Biochemist: The target is quercetin 2,3-dioxygenase from Streptomyces, an enzyme that breaks down the plant flavonol quercetin. The chain used here may be only one domain of it.
Target sequence: MTLAYLAQREQQQKLEWLDGGTFSVLLGKDATEGKLTVGRFDVPRGEAPPFHLHTREDEVFLLVKGTAVVWCGEEEHELGEGGIVYLPRGIPHSYRITSERADLLMIATPGGIEGMFRHAGRDLATPRPEDFEISPSLLAEAAGLYGNIVVGPPR
The binder is a 65-residue minibinder.
Starting binder sequence: KMTIEELIELLKESGKYLAILNFLISEFVWTNDDYTKEDFEELKSGVKDEKVKKEIQELIDVLFK

Predicted structure:
Amino acid sequence: MTLAYLAQREQQQKLEWLDGGTFSVLLGKDATEGKLTVGRFDVPRGEAPPFHLHTREDEVFLLVKGTAVVWCGEEEHELGEGGIVYLPRGIPHSYRITSERADLLMIATPGGIEGMFRHAGRDLATPRPEDFEISPSLLAEAAGLYGNIVVGPPR
Amino acid sequence: KMTIEELIELLKESGKYLAILNFLISEFVWTNDDYTKEDFEELKSGVKDEKVKKEIQELIDVLFK
Repeated sequence: MTLAYLAQREQQQKLEWLDGGTFSVLLGKDATEGKLTVGRFDVPRGEAPPFHLHTREDEVFLLVKGTAVVWCGEEEHELGEGGIVYLPRGIPHSYRITSERADLLMIATPGGIEGMFRHAGRDLATPRPEDFEISPSLLAEAAGLYGNIVVGPPR
Repeated sequence: KMTIEELIELLKESGKYLAILNFLISEFVWTNDDYTKEDFEELKSGVKDEKVKKEIQELIDVLFK
């Protein structure tokens, strides 16, 4: 076992996600002894989850490319390219991508949230069923299993 | 029949049924739709976890006698 963990871009797991976006697992919990998860979103304009909170992890978004609006509690913030936001667990939050496309790095501590994306998403390495969809039922289940609680609609 | 709001409050107080709670909030609260037995049957068929399926069936049995 090497001391460092390395995954080149082509070795990273990529999952089909909502709205024609993808979520890549850069560092899963197994790579970090459960200390953190690092993921990366490649998502189009208008991508927005419902308002929700995490019960298990704090979350950080770094906007590698693009622009977004971020809501945390009652606060609304514009996040620009290179910007970073800390989203503490237990506080409802959401975002909306406002650029044509966005590239976001997601860091979650402790690790494990990638399980939610694996539960509901489709590994791009697998054949896509013609009727593939992340249904509301599946998404609700995945969120619940990983301790996420929906509290309101997307903004 | 229990309103969607009353059901959500009941589920929140239980501390259980997170998958069902997430589904109800996502699909009914902000769309102003009412829920039916068929909605819960569809939820049950659309989930993967057997324990979650059991939880859904328990609610079906209570809500739609």
Which part of the target does it cover?

Structural biologist: A patch built from the target's helical residues Pro136 to Leu145, the strand residues Asn148 to Gly152, and nearby loops, with His119 at the edge. The binder's second helix supplies most of the contacts: Leu18, Ala19, Asn22, Phe23, Ile25, Glu27 and Trp30. Leu43 on helix 3, the loop residues Val47, Lys48 and Asp49, and Val52 on helix 4 complete the interface. All of this, structures and binding effects alike, is computed; nothing has been measured.

Biochemist: The starting design is the first baseline. Take Phe23→Tyr with Val29→Ile, both on helix 2. Phe23 lies against the target's Pro136 and Ser137, while Val29 has no steady target contact. How does this design compare in binding?

Structural biologist: It is predicted to bind better, so it becomes the baseline. Tyr23 keeps both contacts and adds Ala140, although Trp30 loses Val150. A likely reason is that tyrosine stays aromatic while its hydroxyl suits a partly polar surface. Ile29 still touches nothing, and the two effects can't be separated.

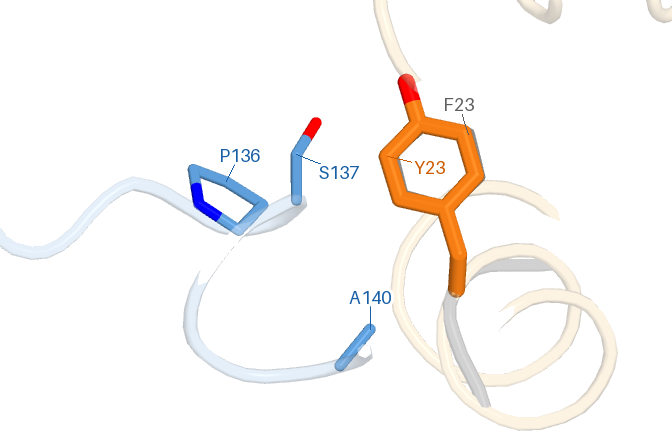
Phe23→Tyr beside the target's Pro136, Ser137 and Ala140, with the old side chain in gray, the new one in orange and the target in blue. Here and below, any dashes link polar atoms that lie close in one sampled model; only those that persist from model to model count as bonds in the text.

Biochemist: Next, Ser26→Val and Leu43→Ser. Ser26 on helix 2 only brushes the target's Val150; Leu43 on helix 3 rests on Ser137. Worth it?

Structural biologist: Probably not; binding is predicted to fall, and the baseline stays. Val26 does make firmer contact with Val150, but Ser43 has only a glancing touch on Ser137, and Tyr23 loses Ala140. The shorter, polar Ser43 probably gives up useful hydrophobic contact.

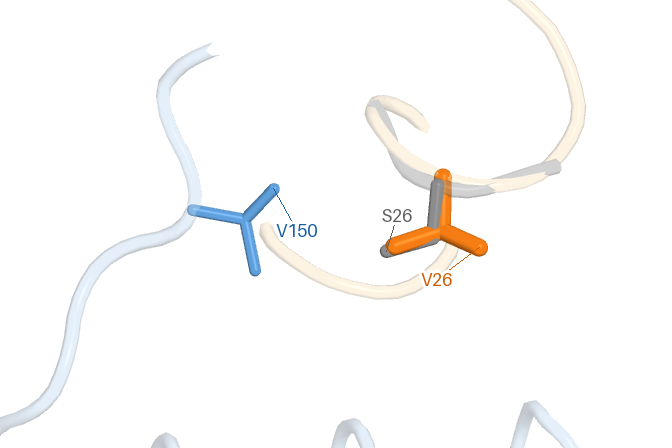
Ser26→Val near the target's Val150.

Biochemist: Then Tyr23→Val with Val47→Arg. Tyr23 covers the target's Pro136, Ser137 and Ala140; Val47, in the loop, sits against Ser137 and Glu141. Is the pair deleterious to binding?

Structural biologist: Yes, it is predicted to be, so the baseline holds. Arg47 gains a salt bridge with the target's Glu141 and hydrogen bonds to Ser137. Val23, however, leaves Pro136 and Ser137 for Ala140 and Glu141, and Glu27, Leu43 and Val52 each lose a contact. The new charge pairing apparently doesn't repay losing the aromatic ring and its surroundings.

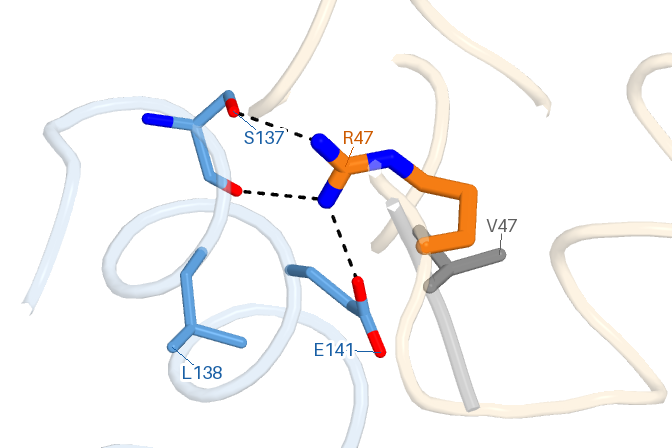
Val47→Arg near the target's Ser137, Leu138 and Glu141.

Biochemist: Three on helix 2: Leu21→Phe, Tyr23→Met and Glu27→Asp. Leu21 grazes the target's Ile149, Tyr23 has the contacts we've covered, and Glu27 lies against Pro136. Should I expect a boost?

Structural biologist: No, expect a large decline; the baseline is unchanged. The model doesn't settle on a reliable placement, so there are no new contacts to read. Met23 is greasy but not aromatic, which may matter, though any of the three could be responsible.

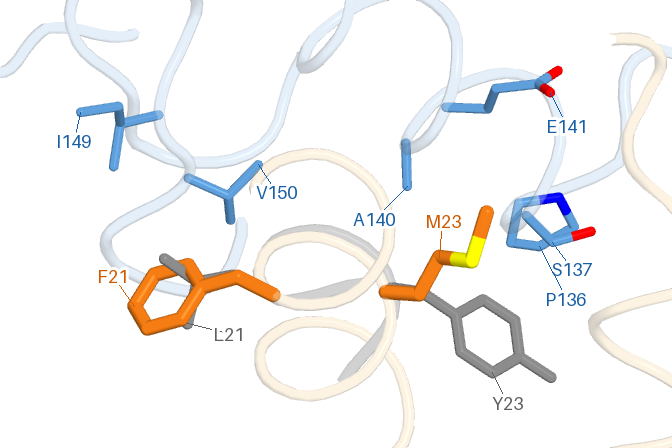
Tyr23→Met and Leu21→Phe near the target's Pro136, Ser137, Ala140, Glu141, Ile149 and Val150.

Biochemist: Consider Gly46→Phe and Lys48→Tyr. Gly46, on helix 3, skims the target's Ser135, Ser137 and Leu138. Lys48's side chain hydrogen-bonds to the backbone of His119 and lies along His119 and Leu138, while its own backbone hydrogen-bonds to Glu141. How does the design compare with the baseline?

Structural biologist: Its predicted binding is far worse, and the baseline remains. Again the placement is unreliable. Phe46 puts bulk where there was no side chain, and Tyr48 removes a positive charge near the target's Glu141; either could hurt.

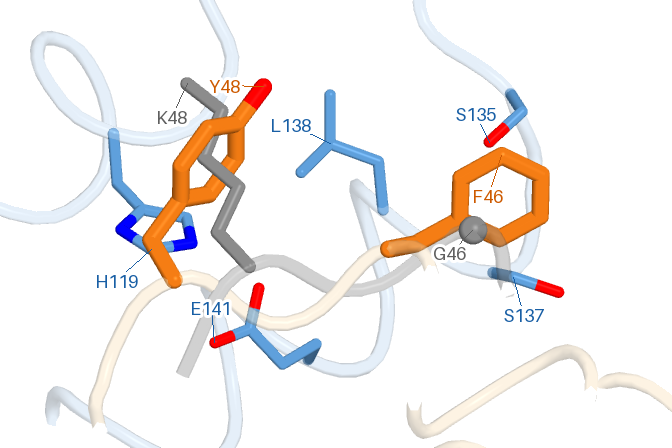
Lys48→Tyr and Gly46→Phe near the target's His119, Ser135, Ser137, Leu138 and Glu141.

Biochemist: Now Tyr23→Glu, Ser26→Ala and Thr31→Glu, all on helix 2. Tyr23 and Ser26 have the contacts already described; Thr31 has no steady one. Worth trying?

Structural biologist: Probably not; a steep loss of binding is predicted, and the baseline stands. No dependable pose emerges. Glu23 swaps an aromatic ring for a negative charge beside proline and alanine, a plausible cause, but the set doesn't isolate it.

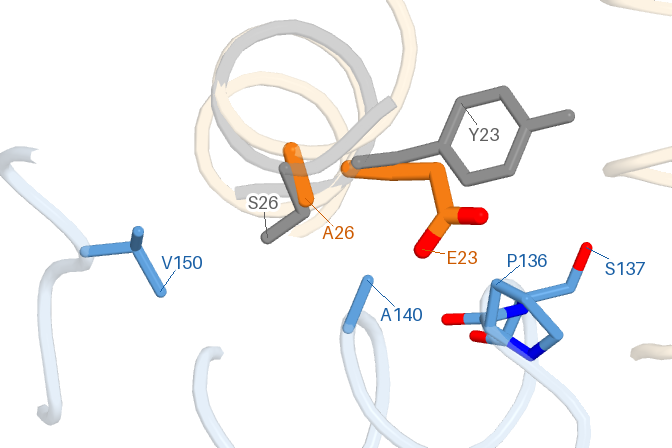
Tyr23→Glu and Ser26→Ala, laid onto the earlier design's pose, near the target's Pro136, Ser137, Ala140 and Val150.

Biochemist: Leu43→Val and Lys48→Asp. Leu43 rests on the target's Ser137, and Lys48 spans His119, Leu138 and Glu141. Deleterious?

Structural biologist: Yes, strongly so by prediction; the baseline is kept. The modelled position can't be trusted, so contacts are no guide. Asp48 reverses the charge close to the target's acidic Glu141, which probably repels, while Val43 is a milder trim.

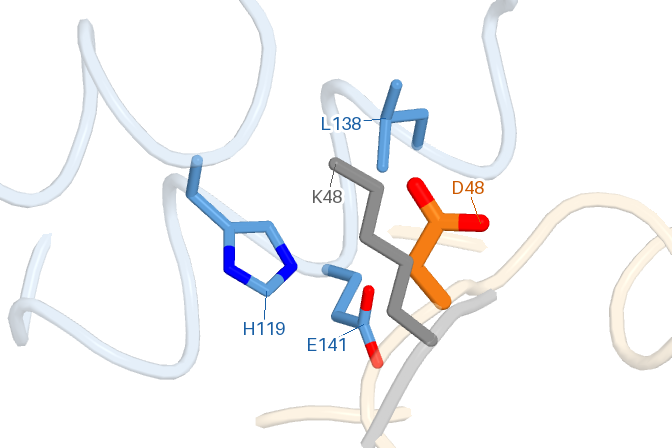
Lys48→Asp, laid onto the earlier design's pose, near the target's His119, Leu138 and Glu141.

Biochemist: What of Thr31→Ser, Lys48→Glu and Glu55→Tyr? Lys48 is the contact residue; Thr31 and Glu55, on helix 4, have no steady target contact. Should I expect a boost?

Structural biologist: No, a sharp decline is expected, and the baseline carries on. The model gives no trustworthy placement. Glu48 also puts a negative charge near Glu141, so repulsion is the likeliest reason, though the other two substitutions can't be cleared.

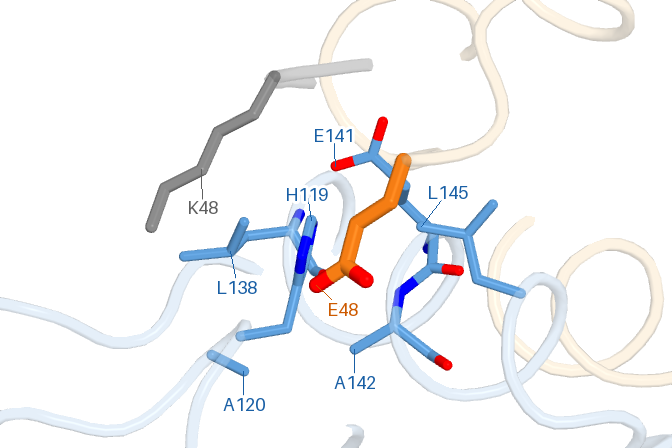
Lys48→Glu, laid onto the earlier design's pose, near the target's His119, Ala120, Leu138, Glu141, Ala142 and Leu145.

Biochemist: Back to helix 2: Ala19→Arg and Asn22→Tyr. Ala19 rests on the target's Glu141. Asn22 touches Ala140 and Val150, and its side chain hydrogen-bonds to the backbone of Asn148 and Val150. How does this one compare?

Structural biologist: Much worse than the baseline, by prediction, so nothing changes. No pose is reliable enough to describe. Both newcomers are far bulkier, and Tyr22 lacks the amide of asparagine, so crowding and lost hydrogen bonds are both plausible.

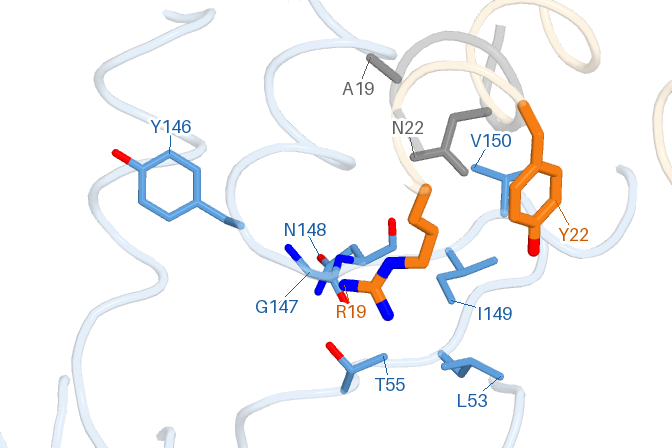
Asn22→Tyr and Ala19→Arg, laid onto the earlier design's pose, near the target's Leu53, Thr55, Tyr146, Gly147, Asn148, Ile149 and Val150.

Biochemist: Glu42→Phe and Val52→Ser. Glu42, on helix 3, brushes the target's Ser137; Val52, on helix 4, sits against Glu141. Is it worth making?

Structural biologist: Probably not; a large drop is predicted, and the baseline stays put. Yet Ser52 keeps Glu141 and adds a hydrogen bond to it, and Phe42 touches Ser137 as lightly as before. Asp49 loses Leu145, while Asn22 gains a hydrogen bond to the backbone of Ala140. These contacts don't explain so large a fall.

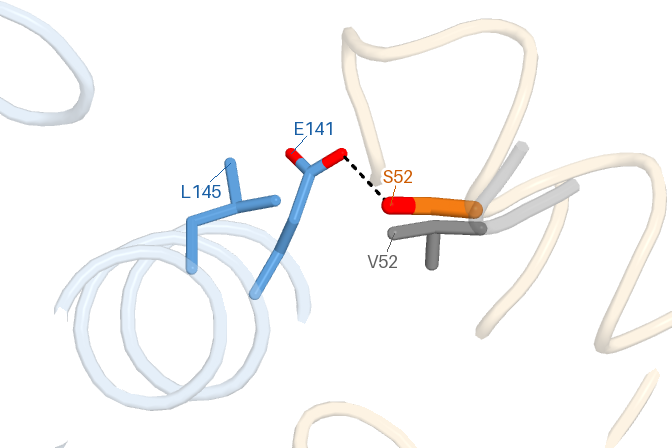
Val52→Ser near the target's Glu141 and Leu145.

Biochemist: Leu18→Gln with Asp49→Thr. Leu18, on helix 2, lies against the target's Gly144 and Ile149. Asp49, in the loop, touches Leu145 and hydrogen-bonds through its backbone to Glu141. Is this pair deleterious?

Structural biologist: No; it is predicted to be advantageous, and it becomes the new baseline. Gln18 keeps both contacts. Thr49 keeps the backbone hydrogen bond, adds another to Glu141 and rests on that residue, while Ile25 gains Val151. Removing a negative charge beside Glu141 probably helps, though Gln18 may share the credit.

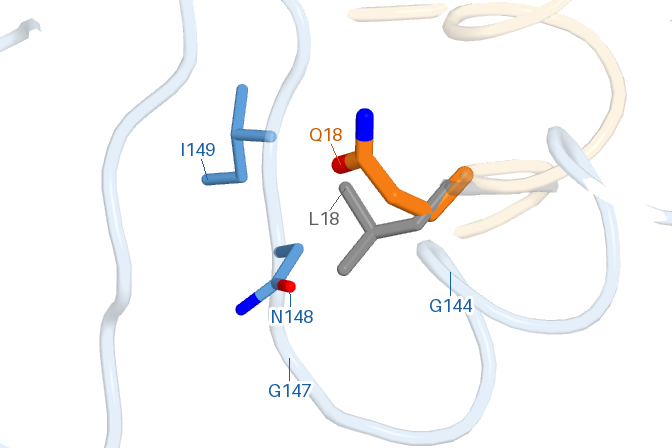
Leu18→Gln near the target's Gly144, Gly147, Asn148 and Ile149.

Biochemist: From that baseline, Gly46→Thr, Val47→His and Val52→His. Gly46 skims the target's Ser135, Ser137 and Leu138, Val47 touches Ser137 and Glu141, and Val52 touches Glu141. Should I expect a gain?

Structural biologist: No, expect a substantial decline; the baseline is retained. Thr46 gains a hydrogen bond to Ser137, and His52 gains one to Glu141 plus contact with Leu145. Val47's replacement keeps Glu141 but loses Ser137. That single loss hardly accounts for the result, so the cause stays open.

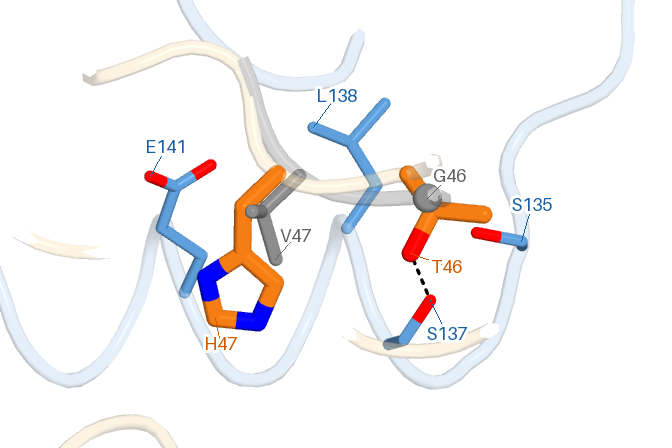
Val47→His and Gly46→Thr near the target's Ser135, Ser137, Leu138 and Glu141.

Biochemist: Gln18→Ala, Ala19→Arg and Thr49→Asp. Gln18 covers the target's Gly144 and Ile149, Ala19 meets Glu141, and Thr49 hydrogen-bonds to Glu141. How does the design compare?

Structural biologist: It is predicted to bind far worse, leaving the baseline in place. The pose is too uncertain to read. Asp49 restores the negative charge near Glu141, a likely penalty, but Arg19's bulk or the shortened Ala18 could matter as much.

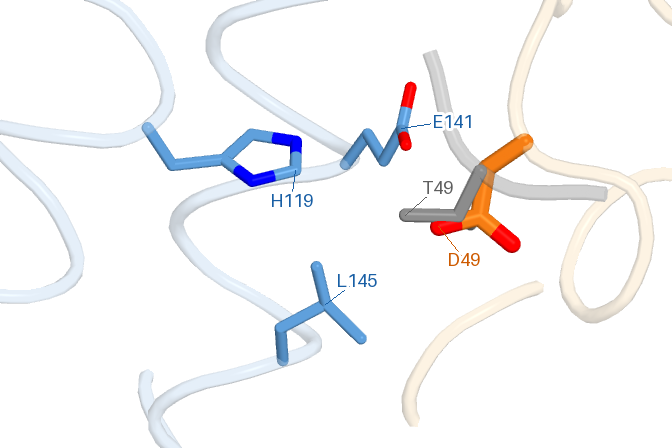
Thr49→Asp near the target's His119, Glu141 and Leu145.

Biochemist: Tyr23→Leu, Gly46→Arg and Lys48→Arg. Tyr23 touches the target's Pro136, Ser137 and Ala140; Gly46 and Lys48 are as before. Worth it?

Structural biologist: Probably not; binding is predicted to fall heavily, and the baseline survives. Leu23 loses Pro136. Arg48 keeps its hydrogen bonds and Leu138 but no longer lies against His119, and Arg46 reaches Ser137. Ile25, Glu27 and Leu43 each drop a contact. Losing the aromatic ring is one likely contributor among several.

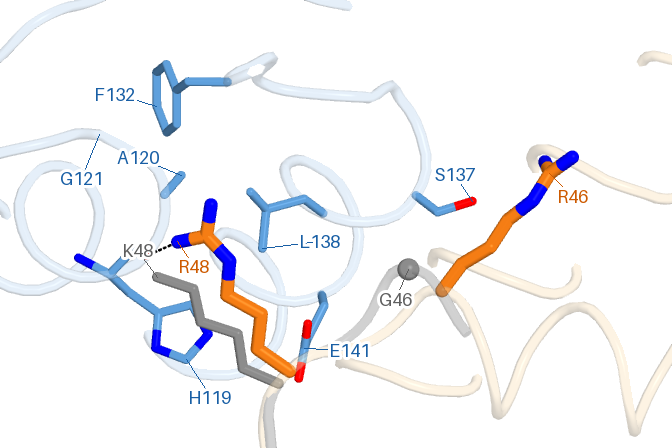
Lys48→Arg and Gly46→Arg near the target's His119, Ala120, Gly121, Phe132, Ser137, Leu138 and Glu141.

Biochemist: Ala19→Tyr and Tyr23→Phe, where Ala19 rests on the target's Glu141 and Tyr23 has its usual three contacts. Deleterious?

Structural biologist: Yes, by prediction, so the baseline is unchanged. Tyr19 only grazes Ala140, Glu141, Gly144 and Leu145, and Phe23 keeps Ser137 alone. The large Tyr19 may fit poorly, and the missing hydroxyl at 23 may also cost something.

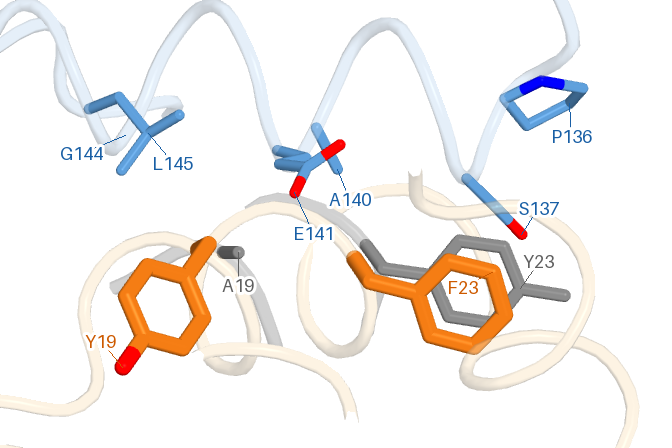
Tyr23→Phe and Ala19→Tyr near the target's Pro136, Ser137, Ala140, Glu141, Gly144 and Leu145.

Biochemist: Leu10→Phe, Ser26→Gly and Thr31→Glu. Leu10, on helix 1, and Thr31 have no steady target contact; Ser26 lightly touches Pro50 and Val150. Should I expect a boost?

Structural biologist: Yes, a gain is likely by prediction, and this design becomes the baseline. Gly26 lightly meets Pro50, Val150, Gly152, Pro153 and Pro154, perhaps because a smaller residue allows closer approach. Phe10 and Glu31 still touch nothing, while Tyr23 loses Ala140 and Trp30 loses Gly152. The contacts don't show which substitution matters.

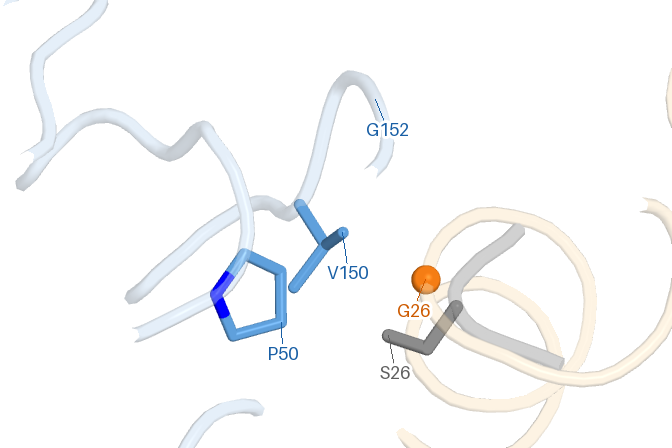
Ser26→Gly near the target's Pro50, Val150 and Gly152.

Biochemist: So which design is best overall?

Structural biologist: This last one. It is predicted to bind far better than the starting design, and its modelled interface is confident. It carries Leu10→Phe, Leu18→Gln, Phe23→Tyr, Ser26→Gly, Val29→Ile, Thr31→Glu and Asp49→Thr.
Final binder sequence: KMTIEELIEFLKESGKYQAILNYLIGEFIWENDDYTKEDFEELKSGVKTEKVKKEIQELIDVLFK

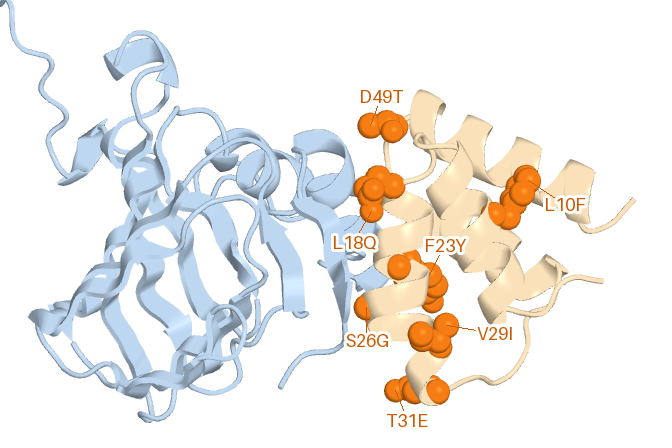
The whole final complex, with the target in pale blue, the binder in pale orange and the side chains that differ from the start as orange spheres.

Biochemist: What does this target want from a binder?

Structural biologist: The predictions favor a helix with tyrosine at 23, against the target's Pro136 and Ser137. Val, Met, Glu, Leu and Phe there all came in designs that fell, though always with company. Position 22 seems to need a small amide: Asn22 hydrogen-bonds to the backbone of Ala140, Asn148 and Val150. Keep 19 small, since designs with Arg or Tyr there lost, and 26 probably smallest of all.

Around the target's Glu141, avoid adding negative charge. Lysine at 48 and threonine at 49 look best, but positive charge isn't enough: designs with Arg47 or Arg48 also fell. Leave Gly46 without a side chain, and keep Leu43, Val47 and Val52 hydrophobic; every design that changed them did worse, even when hydrogen bonds were gained. Because substitutions came in groups, these remain tendencies, not proven rules.